Substitutions in a minibinder against a Bacillota thioredoxin-like protein

The most distinctive residue of this site is a phenylalanine on a loop of the target, a thioredoxin-like fold domain-containing protein from Bacillota. The binder has 73 residues.

Target: MSEFASAFNLISAVAAEEAINTQEKVILFVGRPTCPYCQRFEPKLTTVVKANNLTVDYLHSEDFSQFENIQAFRDKYGIKTVPGLLVAENGQVRVVCDSSLSEEEILDFIG

Starting binder: LSVRITIDDGGDVVTYEARDKESARALFRILYRAAEERGRMTARVAEALIILIAFMDNPDMFTEDVEIEVPFP

Predicted structure:
């Protein structure tokens, strides 16, 4: 089985939209294992998640059958590149697409 | 830079070119639909679809043109 994003909860674009609309806080990673930038970012996010006992959802951007739903979701929230990190909290959504963030910067972004 | 995909459909050879996110998205649809209609999601098709996604996500990773041939016998 793939180890990429194994610490995160795989989620569809439809379910991610639902979570954003219904939950107090959503942390979403958007990426794919074939992307070197994602391969750099994912271990850092995993470390932060485990050290802080966080729950993070994972939107697999390479799911061909869900391509249009994923692209529509990304267009809506401005997730232009991967890796993308989205945090929805208190009716607000923020997104960063920067694989070079340190673990400290990732944790600060999550809030 | 561009991604060029040559589809060989039983001797009918057509080359498509994607030069930006919008054209790559359109080409993804063409190729995915073609593969679905024929029931032929081959390794070659999957490779081409992955490259189109990569081009849409991070075009700056591409330093030279990419050419891929996809046969549909």
């Amino acid at each position: 089985m793939s180890e990429f994003a194994s610490a995160f909860n795989l989620i569809s674009a439809v379910a991610a939209e639902e979570a954003i609309n219904t939950q107090e806080k959503v942390i979403l990673f958007v990426g794919r294992p074939t992307c070197p930038y994602c391969q750099r970012f994912e271990p850092k996010l995993t470390t932060v998640v485990k050290a802080n006992n966080l729950t993070v959802d994972y939107l697999h951007s390479e799911d061909f059958s869900q391509f249009e739903n994923i692209q529509a979701f990304r267009d809506k929230y401005g997730i232009k590149t991967v890796p993308g990190l989205l945090v929805a909290e208190n009716g607000q959504v923020r997104v960063v697409c920067d694989s070079s963030l340190s673990e400290e910067e990732i944790l600060d972004f999550i809030g | 830079l561009s991604v060029r995909i040559t589809i060989d459909d039983g001797g009918d050879v057509v080359t498509y070119e994607a030069r930006d996110k919008e054209s790559a998205r359109a080409l993804f649809r063409i190729l995915y639909r073609a593969a679905e209609e024929r029931g032929r999601m081959t390794a070659r098709v999957a490779e081409a679809l992955i490259i189109l996604i990569a081009f849409m996500d991070n075009p700056d990773m591409f330093t030279e043109d990419v050419e891929i041939e996809v046969p549909f016998p």

That phenylalanine is the target's F64, and binder helices 1 and 2 both rest on it and on nearby F67. Helix 1 forms salt bridges with the target's E68 and D75, helix 2 with its R32 and R74, and the following binder loop reaches its P36 and Y37. All structures and effects here come from a model's assessment of the predicted interface, and none is measured. Substitutions are always in the binder, and each mutant is compared with the working design, the best one so far.

1. I50R/E64R. I50, on helix 2, lies against the target's T34, E62 and F64, while the binder's loop residue E64 has no steady contact. With these substitutions, the complex is predicted to be much more stable, and this becomes the working design. R50 keeps the E62 and F64 contacts, and R64 stays off the target. Arginine plausibly offers a greasy stem to the ring and a positive charge near the acid, though either substitution could be responsible.

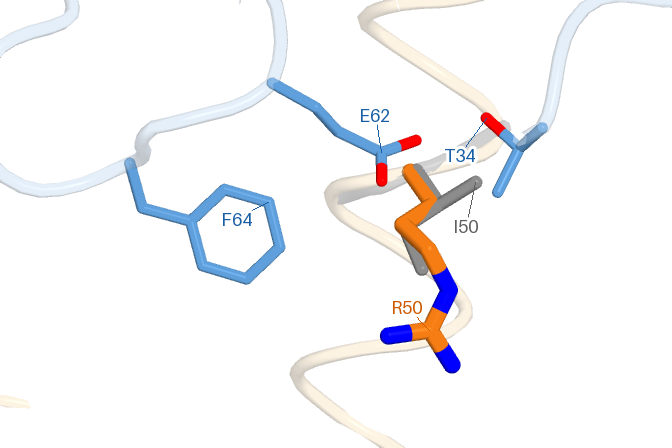
I50R beside the target's T34, E62 and F64, with the old side chain gray, the new one orange and target residues blue. The close-ups each come from a single predicted structure, whose polar contacts are dashed; some don't hold up in repeat predictions, and the text doesn't count them.

2. F28I/R29H/A54E/N58L. On helix 1, F28 touches the target's F64 and F67, and R29 pairs with its E68. A54 grazes the target's R32, and N58 meets its Y37 and the backbone of V82. The predicted effect is a large impairment. No reliable pose emerges, perhaps because an aromatic ring, a salt bridge and a hydrogen bond all go at once.

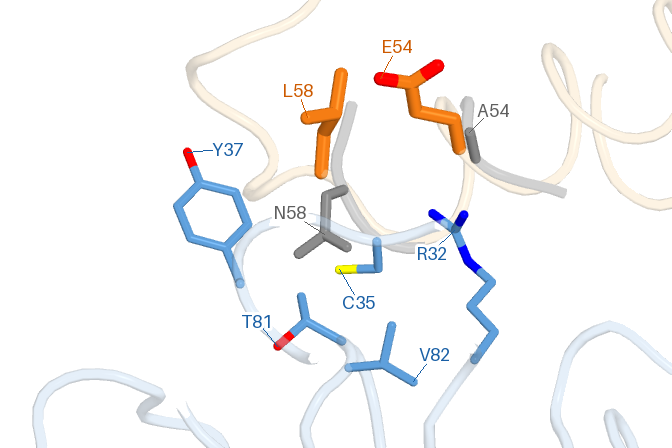
N58L and A54E with the target's R32, C35, Y37, T81 and V82.

3. R50D/F55L/M56I/D57L. All four are on helix 2. R50 touches the target's E62 and F64, M56 its F67, and D57 its R32, R74 and V82, while F55 has no steady partner. Edited this way, the binder is expected to bind far less strongly. The model cannot place it with confidence. I suspect the charges, since D50 puts an acid near the target's E62 and L57 cannot pair with arginines.

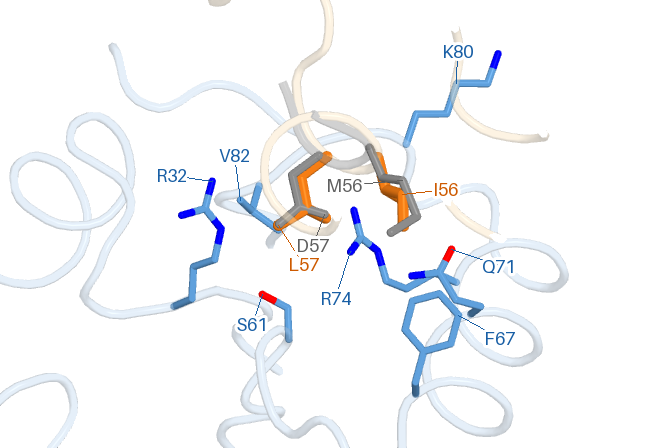
D57L and M56I, overlaid on the earlier pose, with the target's R32, S61, F67, Q71, R74, K80 and V82.

4. R25V/R29Q/Y32F/M56E. R25, on helix 1, lies on the target's F67, hydrogen bonds to Q71 and pairs with D75. R29 pairs with the target's E68, Y32 touches its F64, and M56 its F67. This mutant should bind much less avidly than the working design. V25 retains only F67, Q29 hydrogen bonds to E68, and F32 stays on F64. E56 leaves F67 to pair with the target's R74, and the binder's R33 picks up E68. Apparently these new salt bridges cannot replace what is lost.

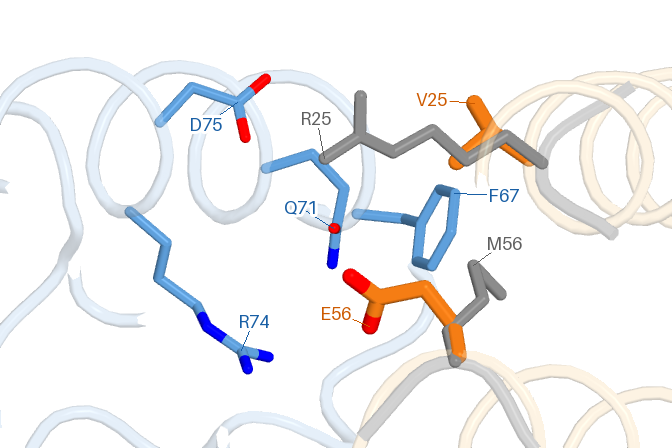
R25V and M56E with the target's F67, Q71, R74 and D75.

5. K21D/R25W/R29D/L49F. K21, on helix 1, brushes the target's K80, R25 and R29 pair with its D75 and E68, and L49, on helix 2, rests on its F64. The modelled complex comes out far less stable. There is no dependable pose to inspect, but stripping three positive charges from helix 1 and setting an aspartate opposite the target's E68 probably spoils the charge match.

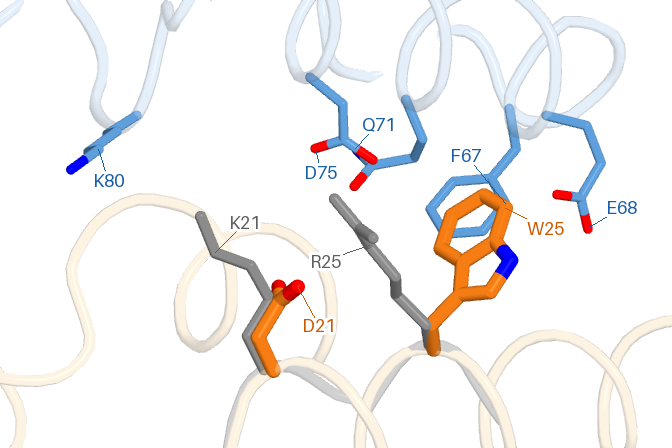
R25W and K21D, overlaid on the earlier pose, with the target's F67, E68, Q71, D75 and K80.

6. L27V/I53V/F55L/M56I. I53, on helix 2, touches the target's E62 and F64, and M56 its F67. L27 and F55 make no lasting contact. The prediction is an improvement, and all four are carried forward. V53 keeps only E62, I56 stays on F67, and V27 and L55 remain off the target. The binder's D57 now also packs against the target's R32, and N58 hydrogen bonds to it. More compact side chains may let helix 2 settle better. This also makes F55L and M56I unlikely culprits in mutant 3.

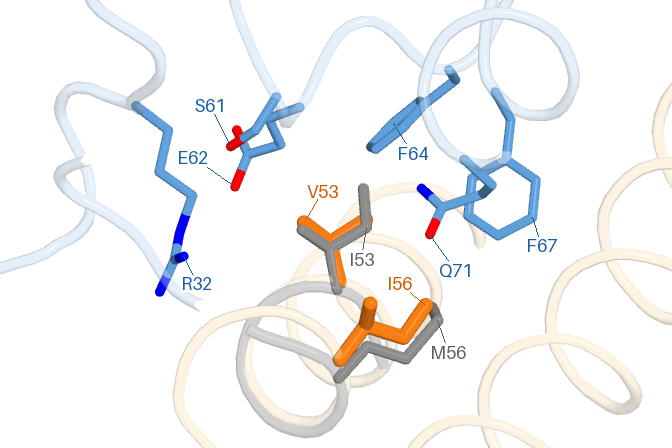
I53V and M56I with the target's R32, S61, E62, F64, F67 and Q71.

7. Y32N/M61L. The binder's Y32 leans on the target's F64, and M61, in the loop, on its P36 and Y37. After these substitutions, the binder is expected to bind about as strongly, so the working design stays. N32 lets go of the target, L61 keeps only Y37, and D57 gains a backbone hydrogen bond with the target's V82. The tyrosine seems dispensable, unless that new bond masks its loss.

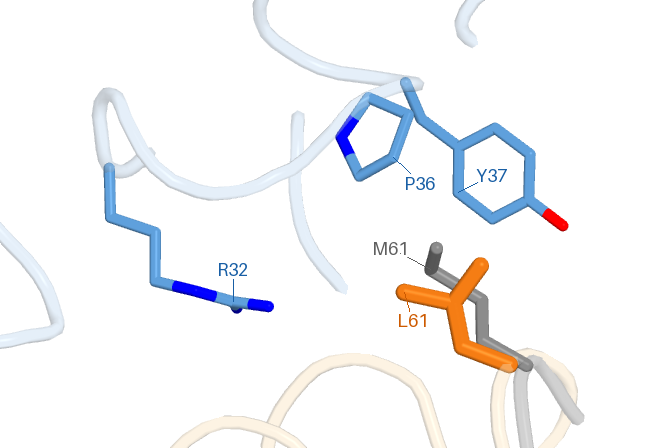
M61L with the target's R32, P36 and Y37.

8. R25N/F28W. R25 engages the target's F67, Q71 and D75, and F28 spans its F64 and F67. The mutant should bind far less avidly than the working design. N25 reaches only F67. W28 still touches both rings, but the binder's Y32 comes off F64. As in mutant 4, a short residue at 25 forfeits the polar contacts, a likely cost, though the bulky tryptophan may contribute.

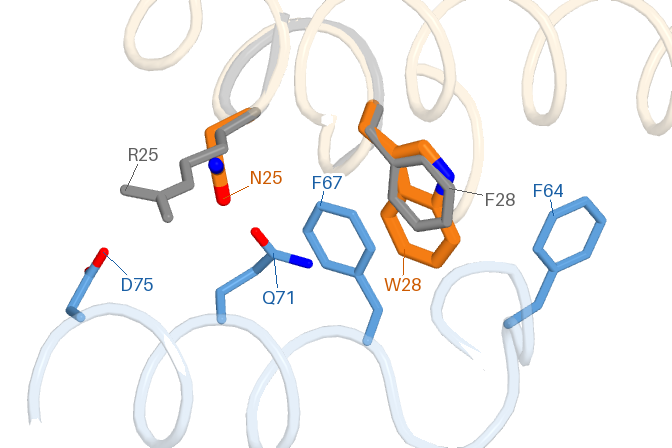
R25N and F28W with the target's F64, F67, Q71 and D75.

9. K21R/N58F. K21 hydrogen bonds to the backbone of the target's K80. N58 touches its Y37 and hydrogen bonds to its R32 and V82 backbone. The complex is computed to be much less stable. R21 keeps its bond, while F58 trades hydrogen bonds for packing against the target's C35, Y37, T81 and V82. The binder's D57 also loses a hydrogen bond to the target's S61. The ring probably disrupts a polar network that suits the small amide.

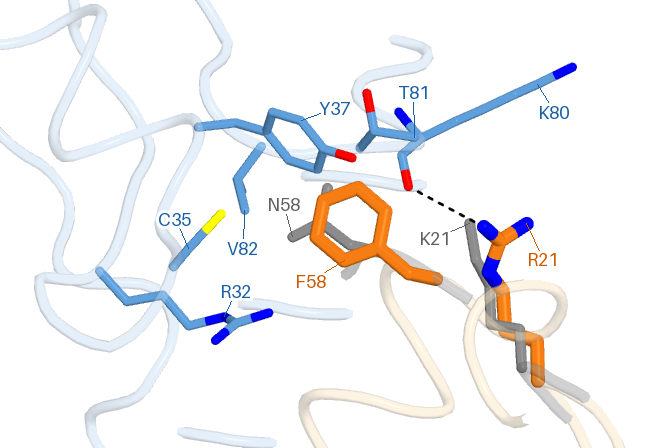
N58F and K21R with the target's R32, C35, Y37, K80, T81 and V82.

10. L49A/M61L. L49 sits on the target's F64, and M61 on its P36 and Y37. The predicted result is a wash, and neither is kept. A49 and L61 retain those partners, and D57 again gains the backbone bond to the target's V82. Position 49 appears to need little bulk.

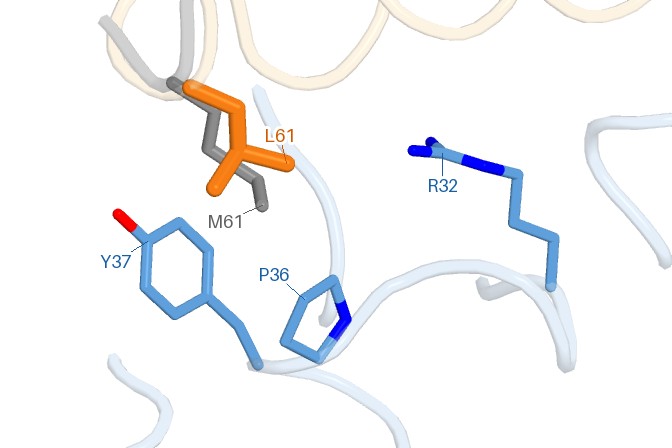
M61L beside the target's R32, P36 and Y37.

11. F28I/D60E. F28 contacts the target's F64 and F67, and D60, in the loop, has no steady partner. So edited, the binder is predicted to bind much less strongly. I28 still meets both rings, and E60 just grazes the target's Y37. However, the binder's R50 moves from the target's E62 and F64 to T34, and K21 loses its backbone bond. A branched side chain may seat the helices differently from a flat ring, although D60E is not ruled out.

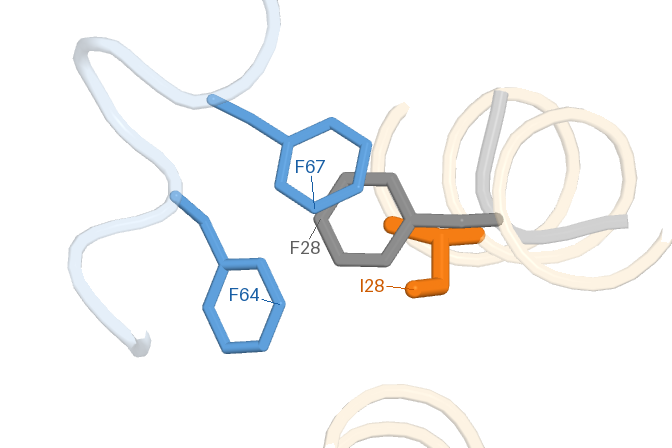
F28I with the target's F64 and F67.

12. L49M/A54D. On helix 2, L49 touches the target's F64, and A54 only skims its R32. This pair should leave binding far less avid than in the working design. M49 stays on F64 and D54 forms a salt bridge with R32, but the binder's R50 and V53 both leave the target's E62, and R50 leaves F64 too. Since 49 tolerates alanine, my guess is that the new acid pulls helix 2 out of position.

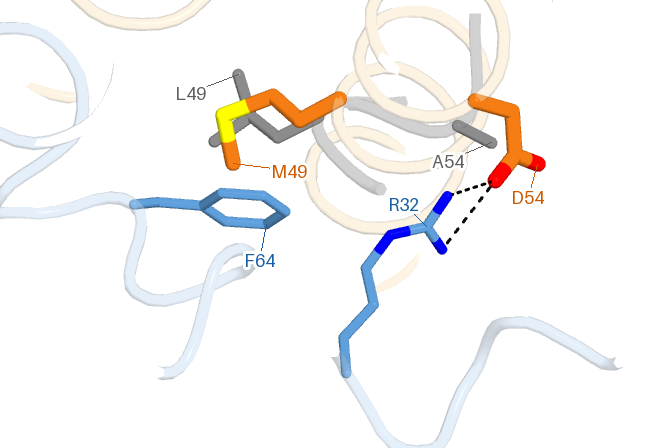
L49M and A54D with the target's R32 and F64.

13. K21D/F28N/N58L/M61W. K21 bonds to the backbone of the target's K80, F28 covers its F64 and F67, N58 meets its R32, Y37 and V82, and M61 its P36 and Y37. The predicted complex is far less stable. No trustworthy pose results. Making 28 polar and 58 greasy plausibly mismatches both patches, but the four effects cannot be separated.

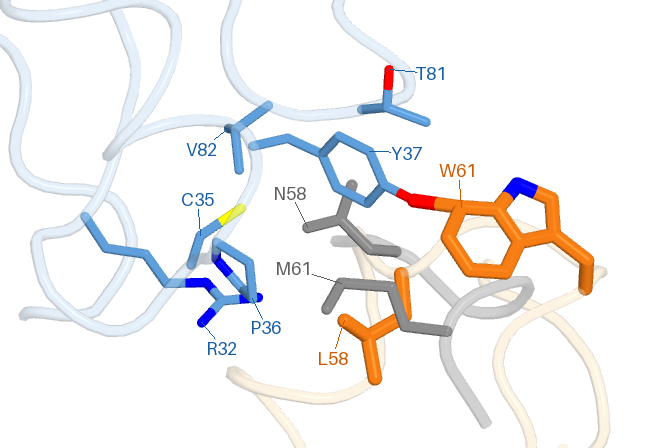
N58L and M61W with the target's R32, C35, P36, Y37, T81 and V82.

14. A46V/I56A. On helix 2, A46 hardly reaches the target's F64, and I56 rests on its F67. The computed effect is roughly neutral, so the working design is unchanged. V46 now packs against F64, and both A56 and V53 touch F67. Meanwhile the binder's N58 loses the target's R32 and Y37, and K21 approaches the like-charged R74. Gains and losses may cancel.

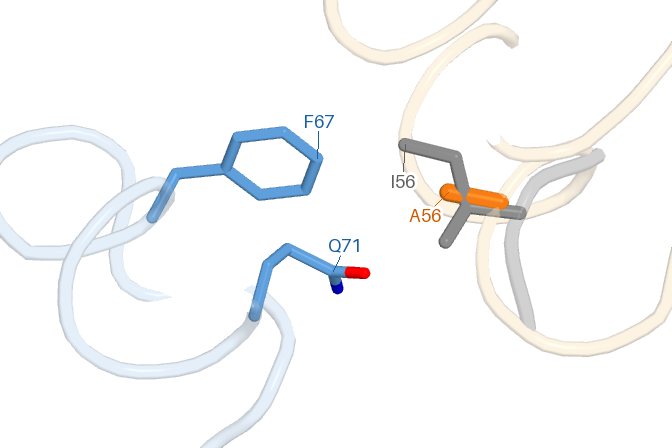
I56A with the target's F67 and Q71.

15. L1G/M61E. L1, at the N terminus, has no steady contact, and M61 lies on the target's P36 and Y37. With this pair, the binder is expected to bind more strongly, and it becomes the working design. G1 stays off the target and E61 keeps only Y37. The binder's R29 adds the target's F67, D57 gains the backbone bond with V82, and N58 loses R32. That backbone bond also appears in two neutral mutants, so the contacts do not readily explain the gain.

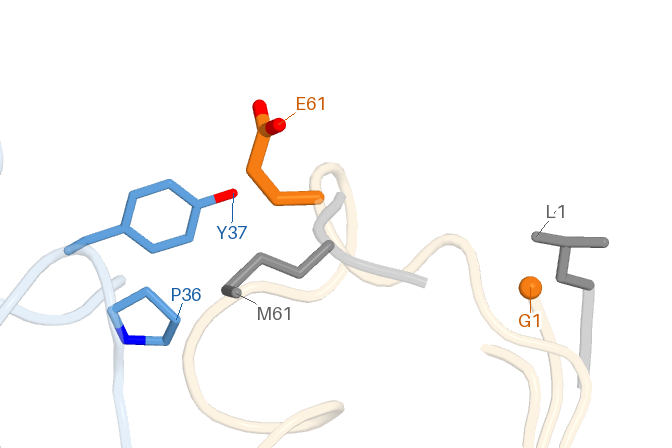
M61E and L1G, with the target's P36 and Y37.

16. D57L/E61I. D57 pairs with the target's R32 and R74, hydrogen bonds to its S61 and shares a backbone bond with its V82. E61 touches the target's Y37. This mutant should bind much less avidly than the working design. As with D57L in mutant 3, no convincing pose is found. Because 61 accepts methionine and leucine, the missing aspartate is the likelier cause.

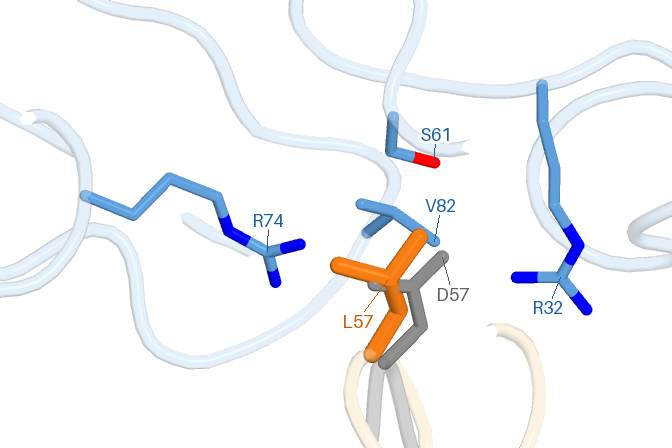
D57L, overlaid on the earlier pose, with the target's R32, S61, R74 and V82.

The best design overall is mutant 15, which carries L1G/L27V/I50R/I53V/F55L/M56I/M61E/E64R. Its interface is modelled confidently, and it is predicted to bind far better than the starting binder.

Final binder: GSVRITIDDGGDVVTYEARDKESARAVFRILYRAAEERGRMTARVAEALRILVALIDNPDEFTRDVEIEVPFP

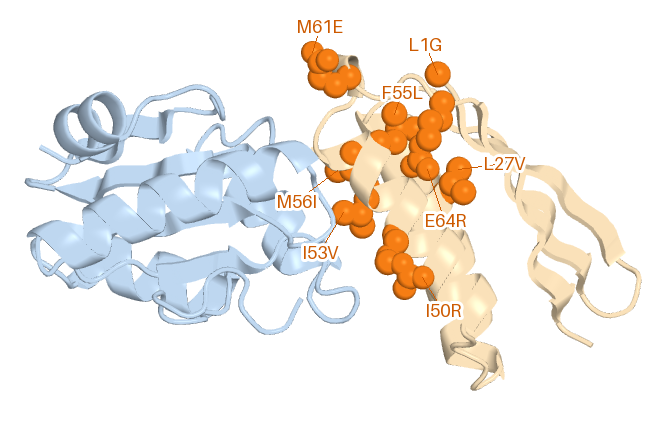
The final complex, target pale blue and binder pale orange, with side chains that differ from the start as orange spheres.

So what does this target want? Every mutant combines substitutions, so single positions are inferences, but the predictions favor a nonpolar center flanked by matched charges. On helix 1, they favor phenylalanine at 28 against the target's F64 and F67, arginine at 25 for its Q71 and D75, and arginine at 29 for its E68. On helix 2, they favor aspartate at 57 for the target's R32, R74 and S61, arginine at 50 against its E62 and F64, and modest nonpolar residues at 53 and 56. In the loop, asparagine at 58 suits the target's V82 backbone.

Binder positions 32, 46, 49 and 61 look more forgiving, with glutamate at 61 in the best design. The predictions argue against greasy residues at 57 or 58, replacing the ring at 28, removing positive charge from helix 1, and acids at 50, 54 or 56, even where an acid makes a new salt bridge.